Designing a nanobody against a bacterial YwbE family protein

The target, a bacterial YwbE family protein: MAGEYRNELRPGMRVAIVRKQDQRSGTLTVGTIDRLLTSKPYHSRGIKVRLEDGKVGRVRQIDPGAEG

The starting nanobody binder, numbered sequentially along its chain: QVQLQESGGGLVQAGGSLRLSCAASGNTSSIIVMGWYRQAPGKERELVASIWDDGGITYADSVKGRFTISRDNAKNTVYLQMNSLKPEDTAVYYCAALTEELAESDDGGEDEFYYWGQGTQVTVSS

Co-folded model of the target and the binder:
Amino acid sequence: MAGEYRNELRPGMRVAIVRKQDQRSGTLTVGTIDRLLTSKPYHSRGIKVRLEDGKVGRVRQIDPGAEG
Amino acid sequence: QVQLQESGGGLVQAGGSLRLSCAASGNTSSIIVMGWYRQAPGKERELVASIWDDGGITYADSVKGRFTISRDNAKNTVYLQMNSLKPEDTAVYYCAALTEELAESDDGGEDEFYYWGQGTQVTVSS
């Protein structure tokens, strides 16, 4: 899945995250990565990031809506 | 592993100001963000402001322009300067912190913050 490897992600990339409170519903929040919050190279549930608006969650999609 | 102690709450007239402080102790070198949440009776706890170890700052829309979050040079204490206070700002204000260890965890705590202080009451009279 997109966002499981830390080296796929950089600040400035547009992503969709799942926030902790949204894990049951699967609701996604779209934003621009401001900071990677983990140091490990791999997280099976997605790398935890901070978006530019301060929201935190695990990446599920990279560049949502750009292409199929 | 992190303890948080709030202070500075109290009773103030509408239009007034208060300054909240939150002192962190324990394993503070691993703290990556500290912030303030508030909870009014019968309402859900909501984010007010956060400040990150890299200097990033976030405010809730309801407090932008009136509240300012800051930290001292040691990064063990954060402050919330609350100006132009309104009766709807009445709540218990909680300090919260996220550590590197919690950020790496798959089973982390609630939302964006895991460690909580005991809370300090802010009451704004009309």

All structures and binding changes here are computed, not measured.

Is A103V+S105E predicted to strengthen the binder's hold on the target? No, binding stays roughly where it was, and the starting design remains the parent sequence, the best so far. In CDR3, Val103 keeps alanine's backbone hydrogen bond to target Lys48, adds one to Arg58, and packs against Leu37 and Thr38. Glu105 loses serine's backbone bonds to Lys48 and Arg58. The pose shifts, and these gains and losses may cancel.

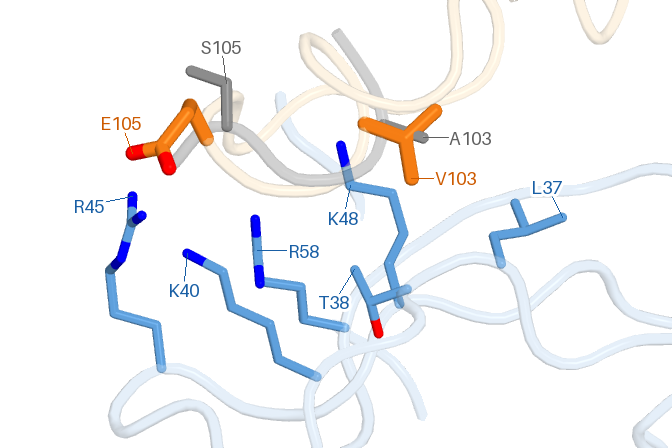
A103V+S105E near target Leu37, Lys48 and Arg58, with old side chains gray, new ones orange and target residues blue. These views use one predicted model apiece and draw its polar contacts as dashes; only those that persist from model to model count as bonds in the text.

Does the D54R+S105E+E112D variant lose predicted affinity? Yes, and it has no reliable pose. In the parent, CDR2's Asp54 forms salt bridges with target Arg35 and Arg50, so an arginine there would plausibly be repelled. The CDR3 substitutions alter Ser105 and the peripheral Glu112, and may also contribute.

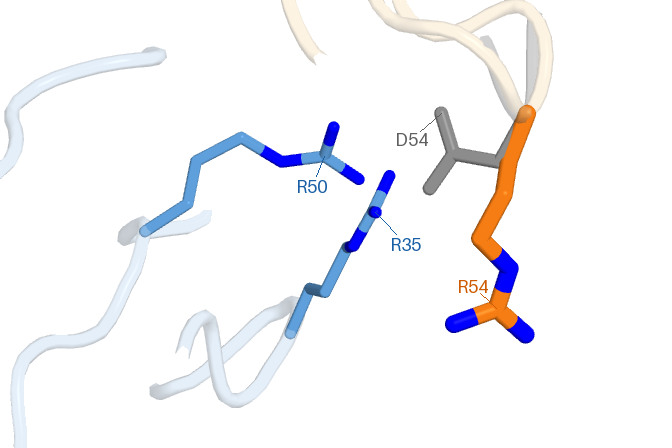
D54R overlaid on the parent pose beside target Arg35 and Arg50.

Is T28I+W52T tolerated without loss of modelled affinity? No, affinity is lost, and the binder cannot be placed with confidence. Thr28 in CDR1 has no steady contact, while Trp52 in CDR2 lies against target Leu37, Arg50 and Val56. Losing that broad ring is the likelier cause.

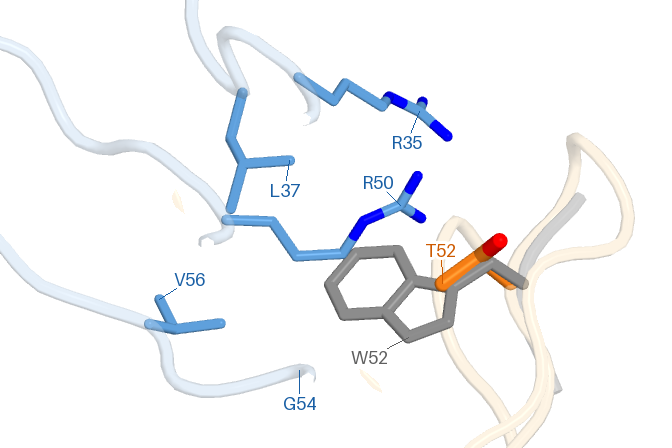
W52T overlaid on the parent pose near target Leu37, Arg50 and Val56.

How does D111N+E112R alter the predicted interaction? It is diminished, with no dependable pose. These CDR3 acids only graze the target, Asp111 at Lys20 and Gln21, and Glu112 at Lys55 and Val56. Such light contacts explain little, though making the loop more positive beside lysines may be unfavorable.

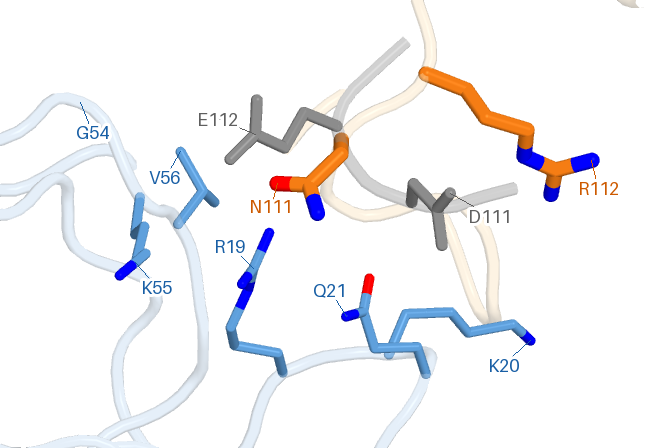
D111N+E112R near target Lys20, Gln21, Lys55 and Val56.

Following W52R+D53L+E104L, how does the binder compare with the parent sequence? It is predicted to bind worse, and its placement is uncertain. The substitutions remove Trp52's packing, Asp53's salt bridge to target Arg35, and the side chain through which Glu104 hydrogen-bonds to target Ser39 and His43. Their separate costs are unknown.

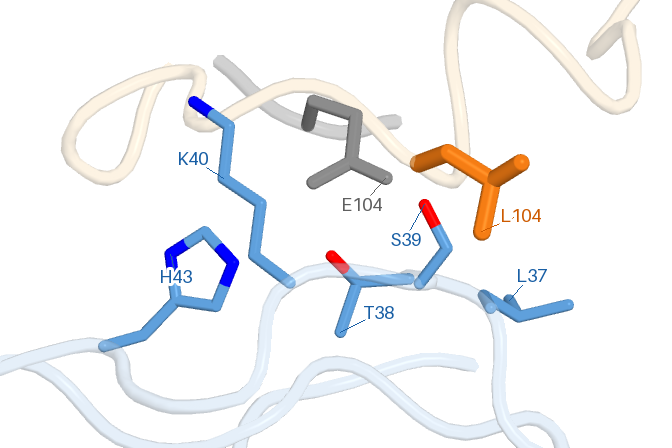
E104L beside target Thr38, Ser39 and His43.

If the binder carried G109P+F113D, would its predicted binding get stronger? Yes, much stronger, and this becomes the parent sequence. In CDR3, Phe113 has no steady contact, whereas Asp113 rests against target Val56. Pro109 gives up glycine's faint touch on Lys20. Elsewhere, binder Tyr37 and Tyr114 gain hydrogen bonds to the backbone of target Gly54, and binder Leu47 packs against it. A stiffer, more acidic loop may seat better on this basic surface, but neither substitution can be credited alone.

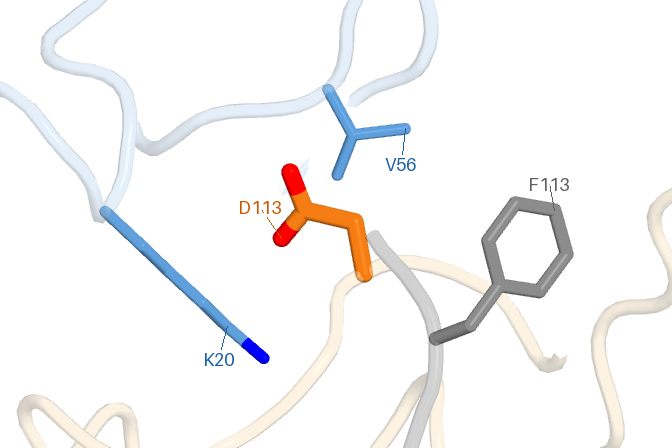
F113D near target Lys20 and Val56.

Does W52L+D111Y strengthen binding in the model? No, binding gets far weaker, and no convincing pose emerges. In this parent, Trp52 covers target Arg35, Leu37 and Arg50, and Asp111 contacts Lys20, including through a backbone hydrogen bond. Leucine is hydrophobic but lacks a flat aromatic face to lay against arginines, and tyrosine removes a charge that complements lysine.

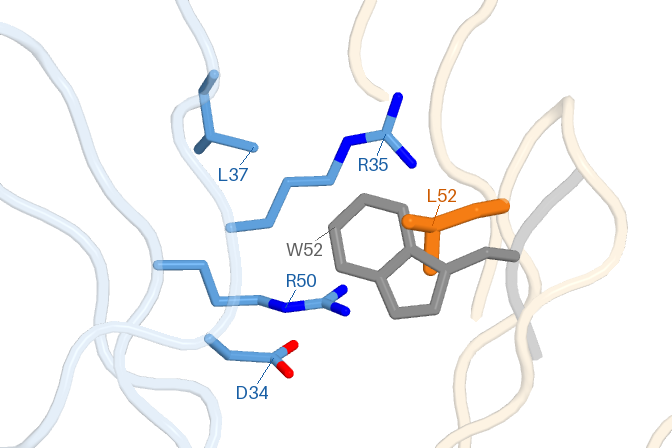
W52L among target Asp34, Arg35, Leu37 and Arg50.

Is the G56Y+A103P variant expected to lose affinity? Yes, a great deal, along with any reliable pose. Ala103 packs on target Leu37 and bonds to Lys48 through its backbone, an arrangement that proline, rigid and lacking an amide hydrogen, could disrupt. CDR2's Gly56 only brushes target Arg35, and tyrosine may crowd that spot.

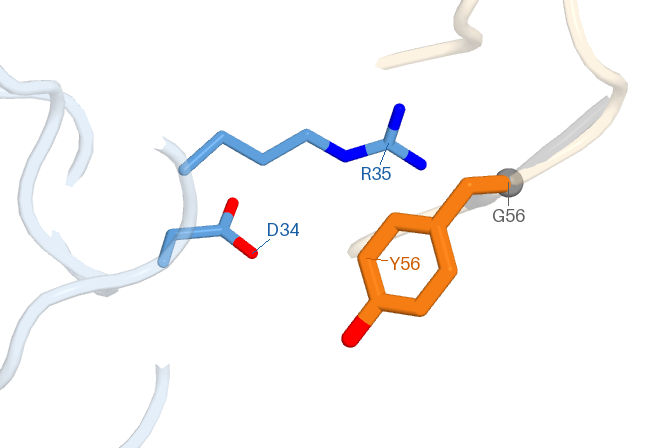
G56Y overlaid on the parent pose near target Asp34 and Arg35.

Is A103L+D106G+Y114F tolerated, according to the predictions? No, affinity falls sharply, and the pose is unresolved. Phenylalanine lacks the hydroxyl with which Tyr114 probably bonds to target Gly54. Leu103 adds bulk by target Leu37, and Gly106 removes an acid lying loosely near target Arg45 and Arg58. Any of these CDR3 changes could matter.

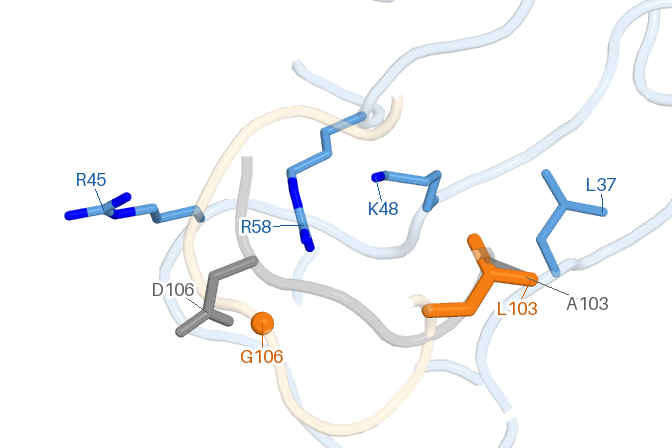
A103L+D106G near target Leu37, Arg45, Lys48 and Arg58.

What does M34I+E104L+G108N do to the computed interaction? It enhances it, and the variant becomes the parent sequence. Leu104 still packs on target Thr38 but loses glutamate's hydrogen bonds to Ser39, which therefore seem dispensable. Position 34 in CDR1 stays off the interface, and position 108 still only skims target Lys20. Binder Asp107 gains a salt bridge to Arg45 and Trp52 reaches target Asp34, while Ser105 loses its backbone bond to Arg58. The benefit may be indirect.

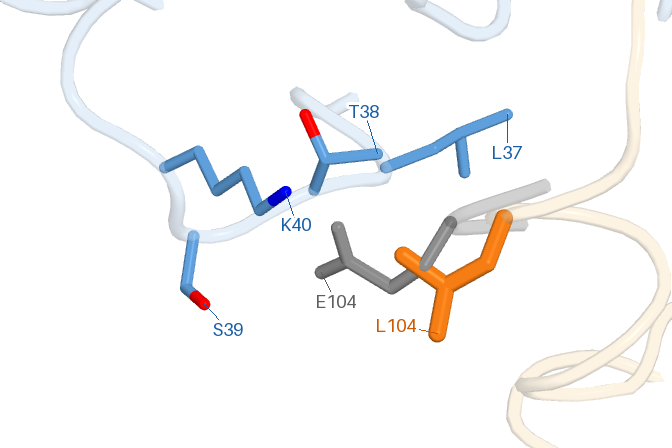
E104L beside target Leu37, Thr38 and Ser39.

After S105I+P109Q, how does predicted binding compare with the parent's? It is far worse. Ile105 bonds through its backbone to target Arg58 instead of Lys48, and Gln109, like proline, hardly meets the target. Binder Ala103 also loses its bond to Lys48, and Asp107 loses its Arg45 salt bridge and Arg58 packing. CDR3 appears to rearrange, and a new bridge from Asp106 to target Lys40 does not compensate.

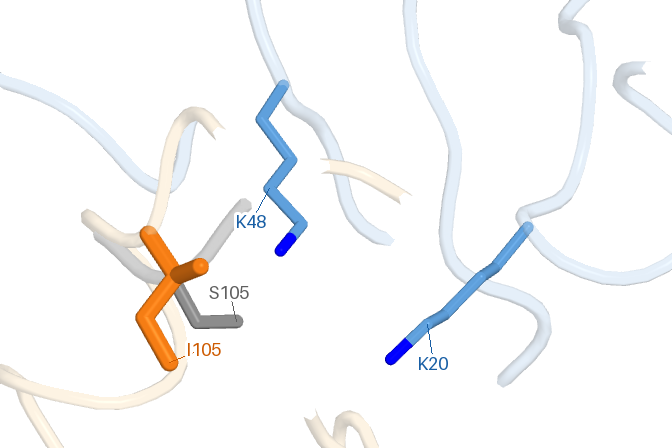
S105I near target Lys20 and Lys48.

Would W52A+D111H make modelled binding stronger? No, it would weaken instead. Trp52 hydrogen-bonds to target Asp34 and spans Arg35, Leu37 and Arg50, whereas alanine scarcely reaches Arg35. Binder Thr58 also loses its bond to Asp34. His111 gains a backbone bond to target Lys20, and binder Val33 and Tyr114 pick up Arg50, but these apparently cannot replace the ring.

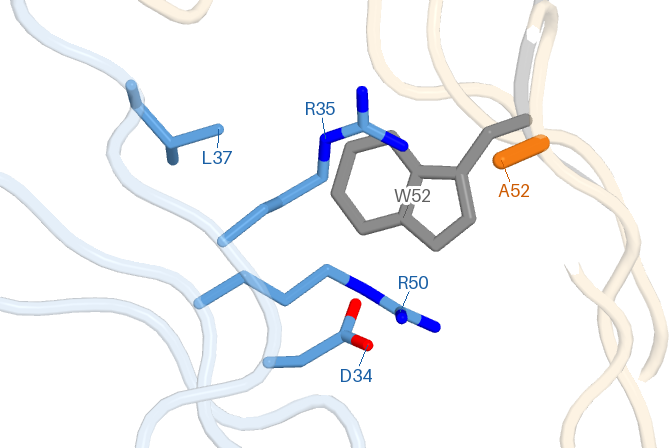
W52A among target Asp34, Arg35, Leu37 and Arg50.

Is D107A+D113T predicted to tighten the binder's grip? No, it loosens it greatly. Asp107 forms salt bridges with target Arg45 and Arg58, while Ala107 makes no lasting contact. Thr113 keeps the packing on Val56 but loses the bridge that Asp113 makes to Lys20 in this parent. Although binder Asp106 picks up Arg58, the lost charge pairs probably dominate.

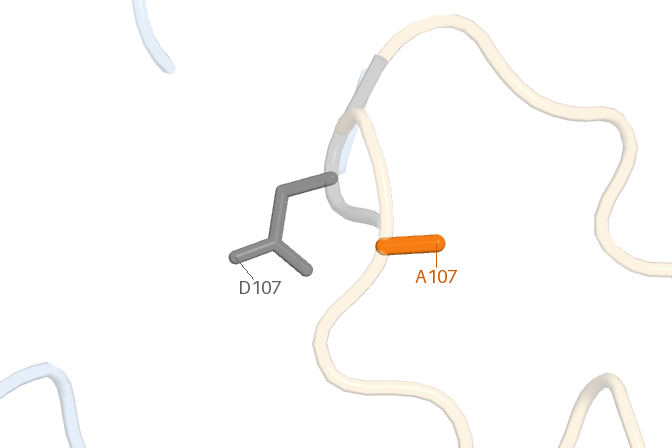
D107A, with the parent binder overlaid on the variant's pose.

Does the A103I+N108D variant lose computed affinity? Yes, heavily, and no trustworthy pose is found. Isoleucine enlarges position 103 beside target Leu37 and Lys48, and Asp108 replaces a residue that barely meets Lys20. The contacts do not explain the loss, but an extra acid in CDR3 evidently guarantees nothing.

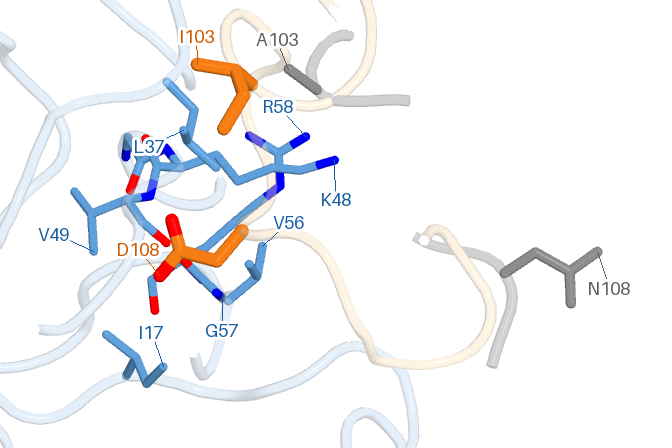
A103I+N108D overlaid on the parent pose near target Leu37, Lys48 and Arg58.

Is W52Q+A103I tolerated in the model? No, affinity is lost. Ile103 keeps alanine's contacts with target Leu37 and Lys48, so the larger side chain can fit. Gln52 hydrogen-bonds to target Asp34 and Arg35 but lacks tryptophan's packing, a plausible cause. Binder Thr58 and Leu102 lose hydrogen bonds, Asp53 takes over the Arg35 bridge from Asp54, and Asp107 gains one to Lys48.

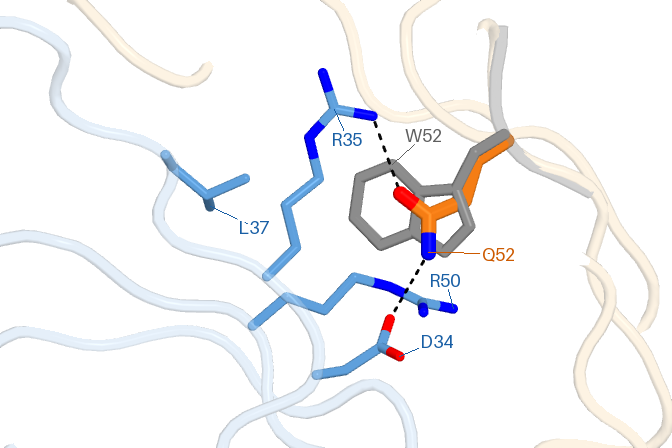
W52Q among target Asp34, Arg35, Leu37 and Arg50.

How does S105A+N108G+D113Y change the predicted interaction? It is greatly diminished, leaving no credible pose. Tyr113 cannot form aspartate's salt bridge with target Lys20, and it restores an aromatic ring like the starting one. Ala105 and Gly108 might also reshape the loop that bonds to target Lys48.

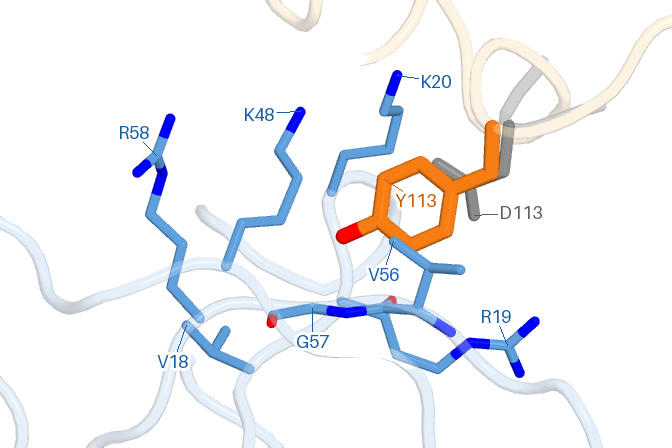
D113Y overlaid on the parent pose near target Lys20 and Val56.

Following T28V+L98I, how does the binder compare with its parent? It is predicted to bind better, and becomes the parent sequence. Val28 stays away from the target, as threonine does, and Ile98 in CDR3 packs on target Leu37, as leucine does. The contacts offer no clear reason for the gain.

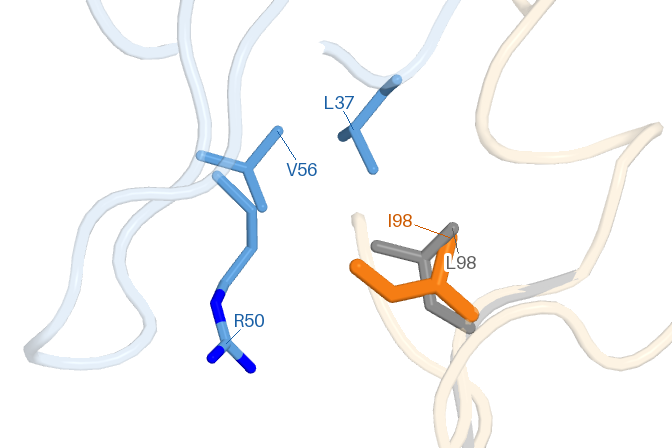
L98I near target Leu37, Arg50 and Val56.

If the binder carried D54E+D107Q, would its computed binding strengthen? No, it would weaken greatly, with no reliable pose. Glu54 keeps the charge that pairs with target Arg35 but lengthens the side chain. Neutral Gln107 cannot form salt bridges with target Arg45 and Arg58, which seems the likelier problem.

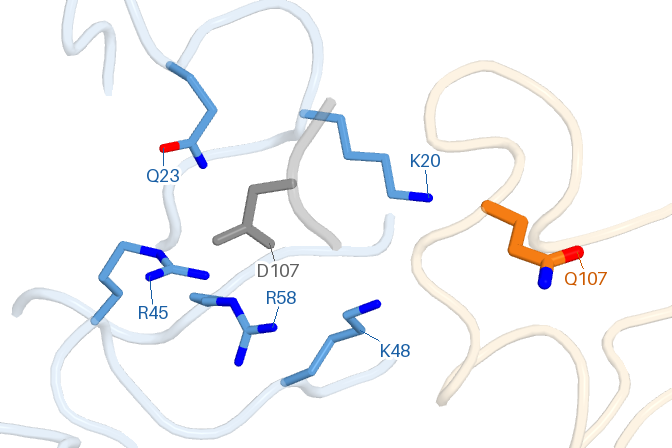
D107Q overlaid on the parent pose near target Gln23, Arg45 and Arg58.

The best design overall carries T28V+M34I+L98I+E104L+G108N+G109P+F113D. It has a confidently modelled interface and is predicted to bind far better than the start.

Its sequence: QVQLQESGGGLVQAGGSLRLSCAASGNVSSIIVIGWYRQAPGKERELVASIWDDGGITYADSVKGRFTISRDNAKNTVYLQMNSLKPEDTAVYYCAAITEELALSDDNPEDEDYYWGQGTQVTVSS

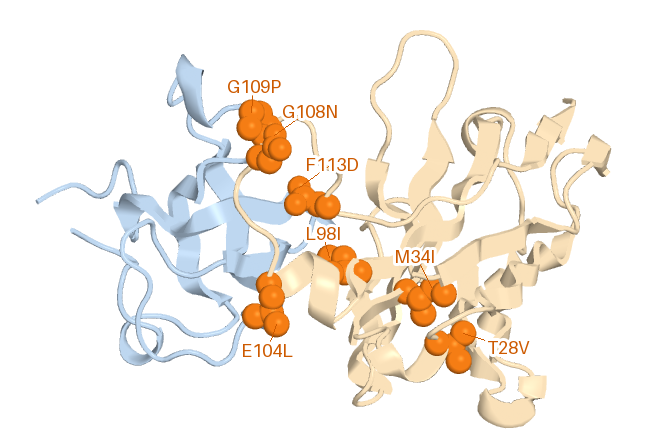
The final complex, with the target pale blue, the binder pale orange and substituted side chains as orange spheres.

What does this target want from a binder? The predictions favor well-placed acids facing its basic residues: binder Asp54 at Arg35, Asp107 at Arg45 and Arg58, and Asp113 at Lys20. They favor a broad aromatic ring, Trp52, across target Arg35, Leu37 and Arg50, with binder Ile98 and Ala103 adding hydrophobic contact at Leu37. The backbone of binder Leu102, Ala103 and Ser105 holds target Lys48, while the binder's Tyr37 and Tyr114 hydrogen-bond to target Gly54.

The predictions argue against replacing Trp52, neutralizing Asp107 or Asp113, putting arginines opposite the target's positive charges, or disturbing the CDR3 backbone along Lys48. Every step combines substitutions, so these preferences are inferred from patterns across the steps.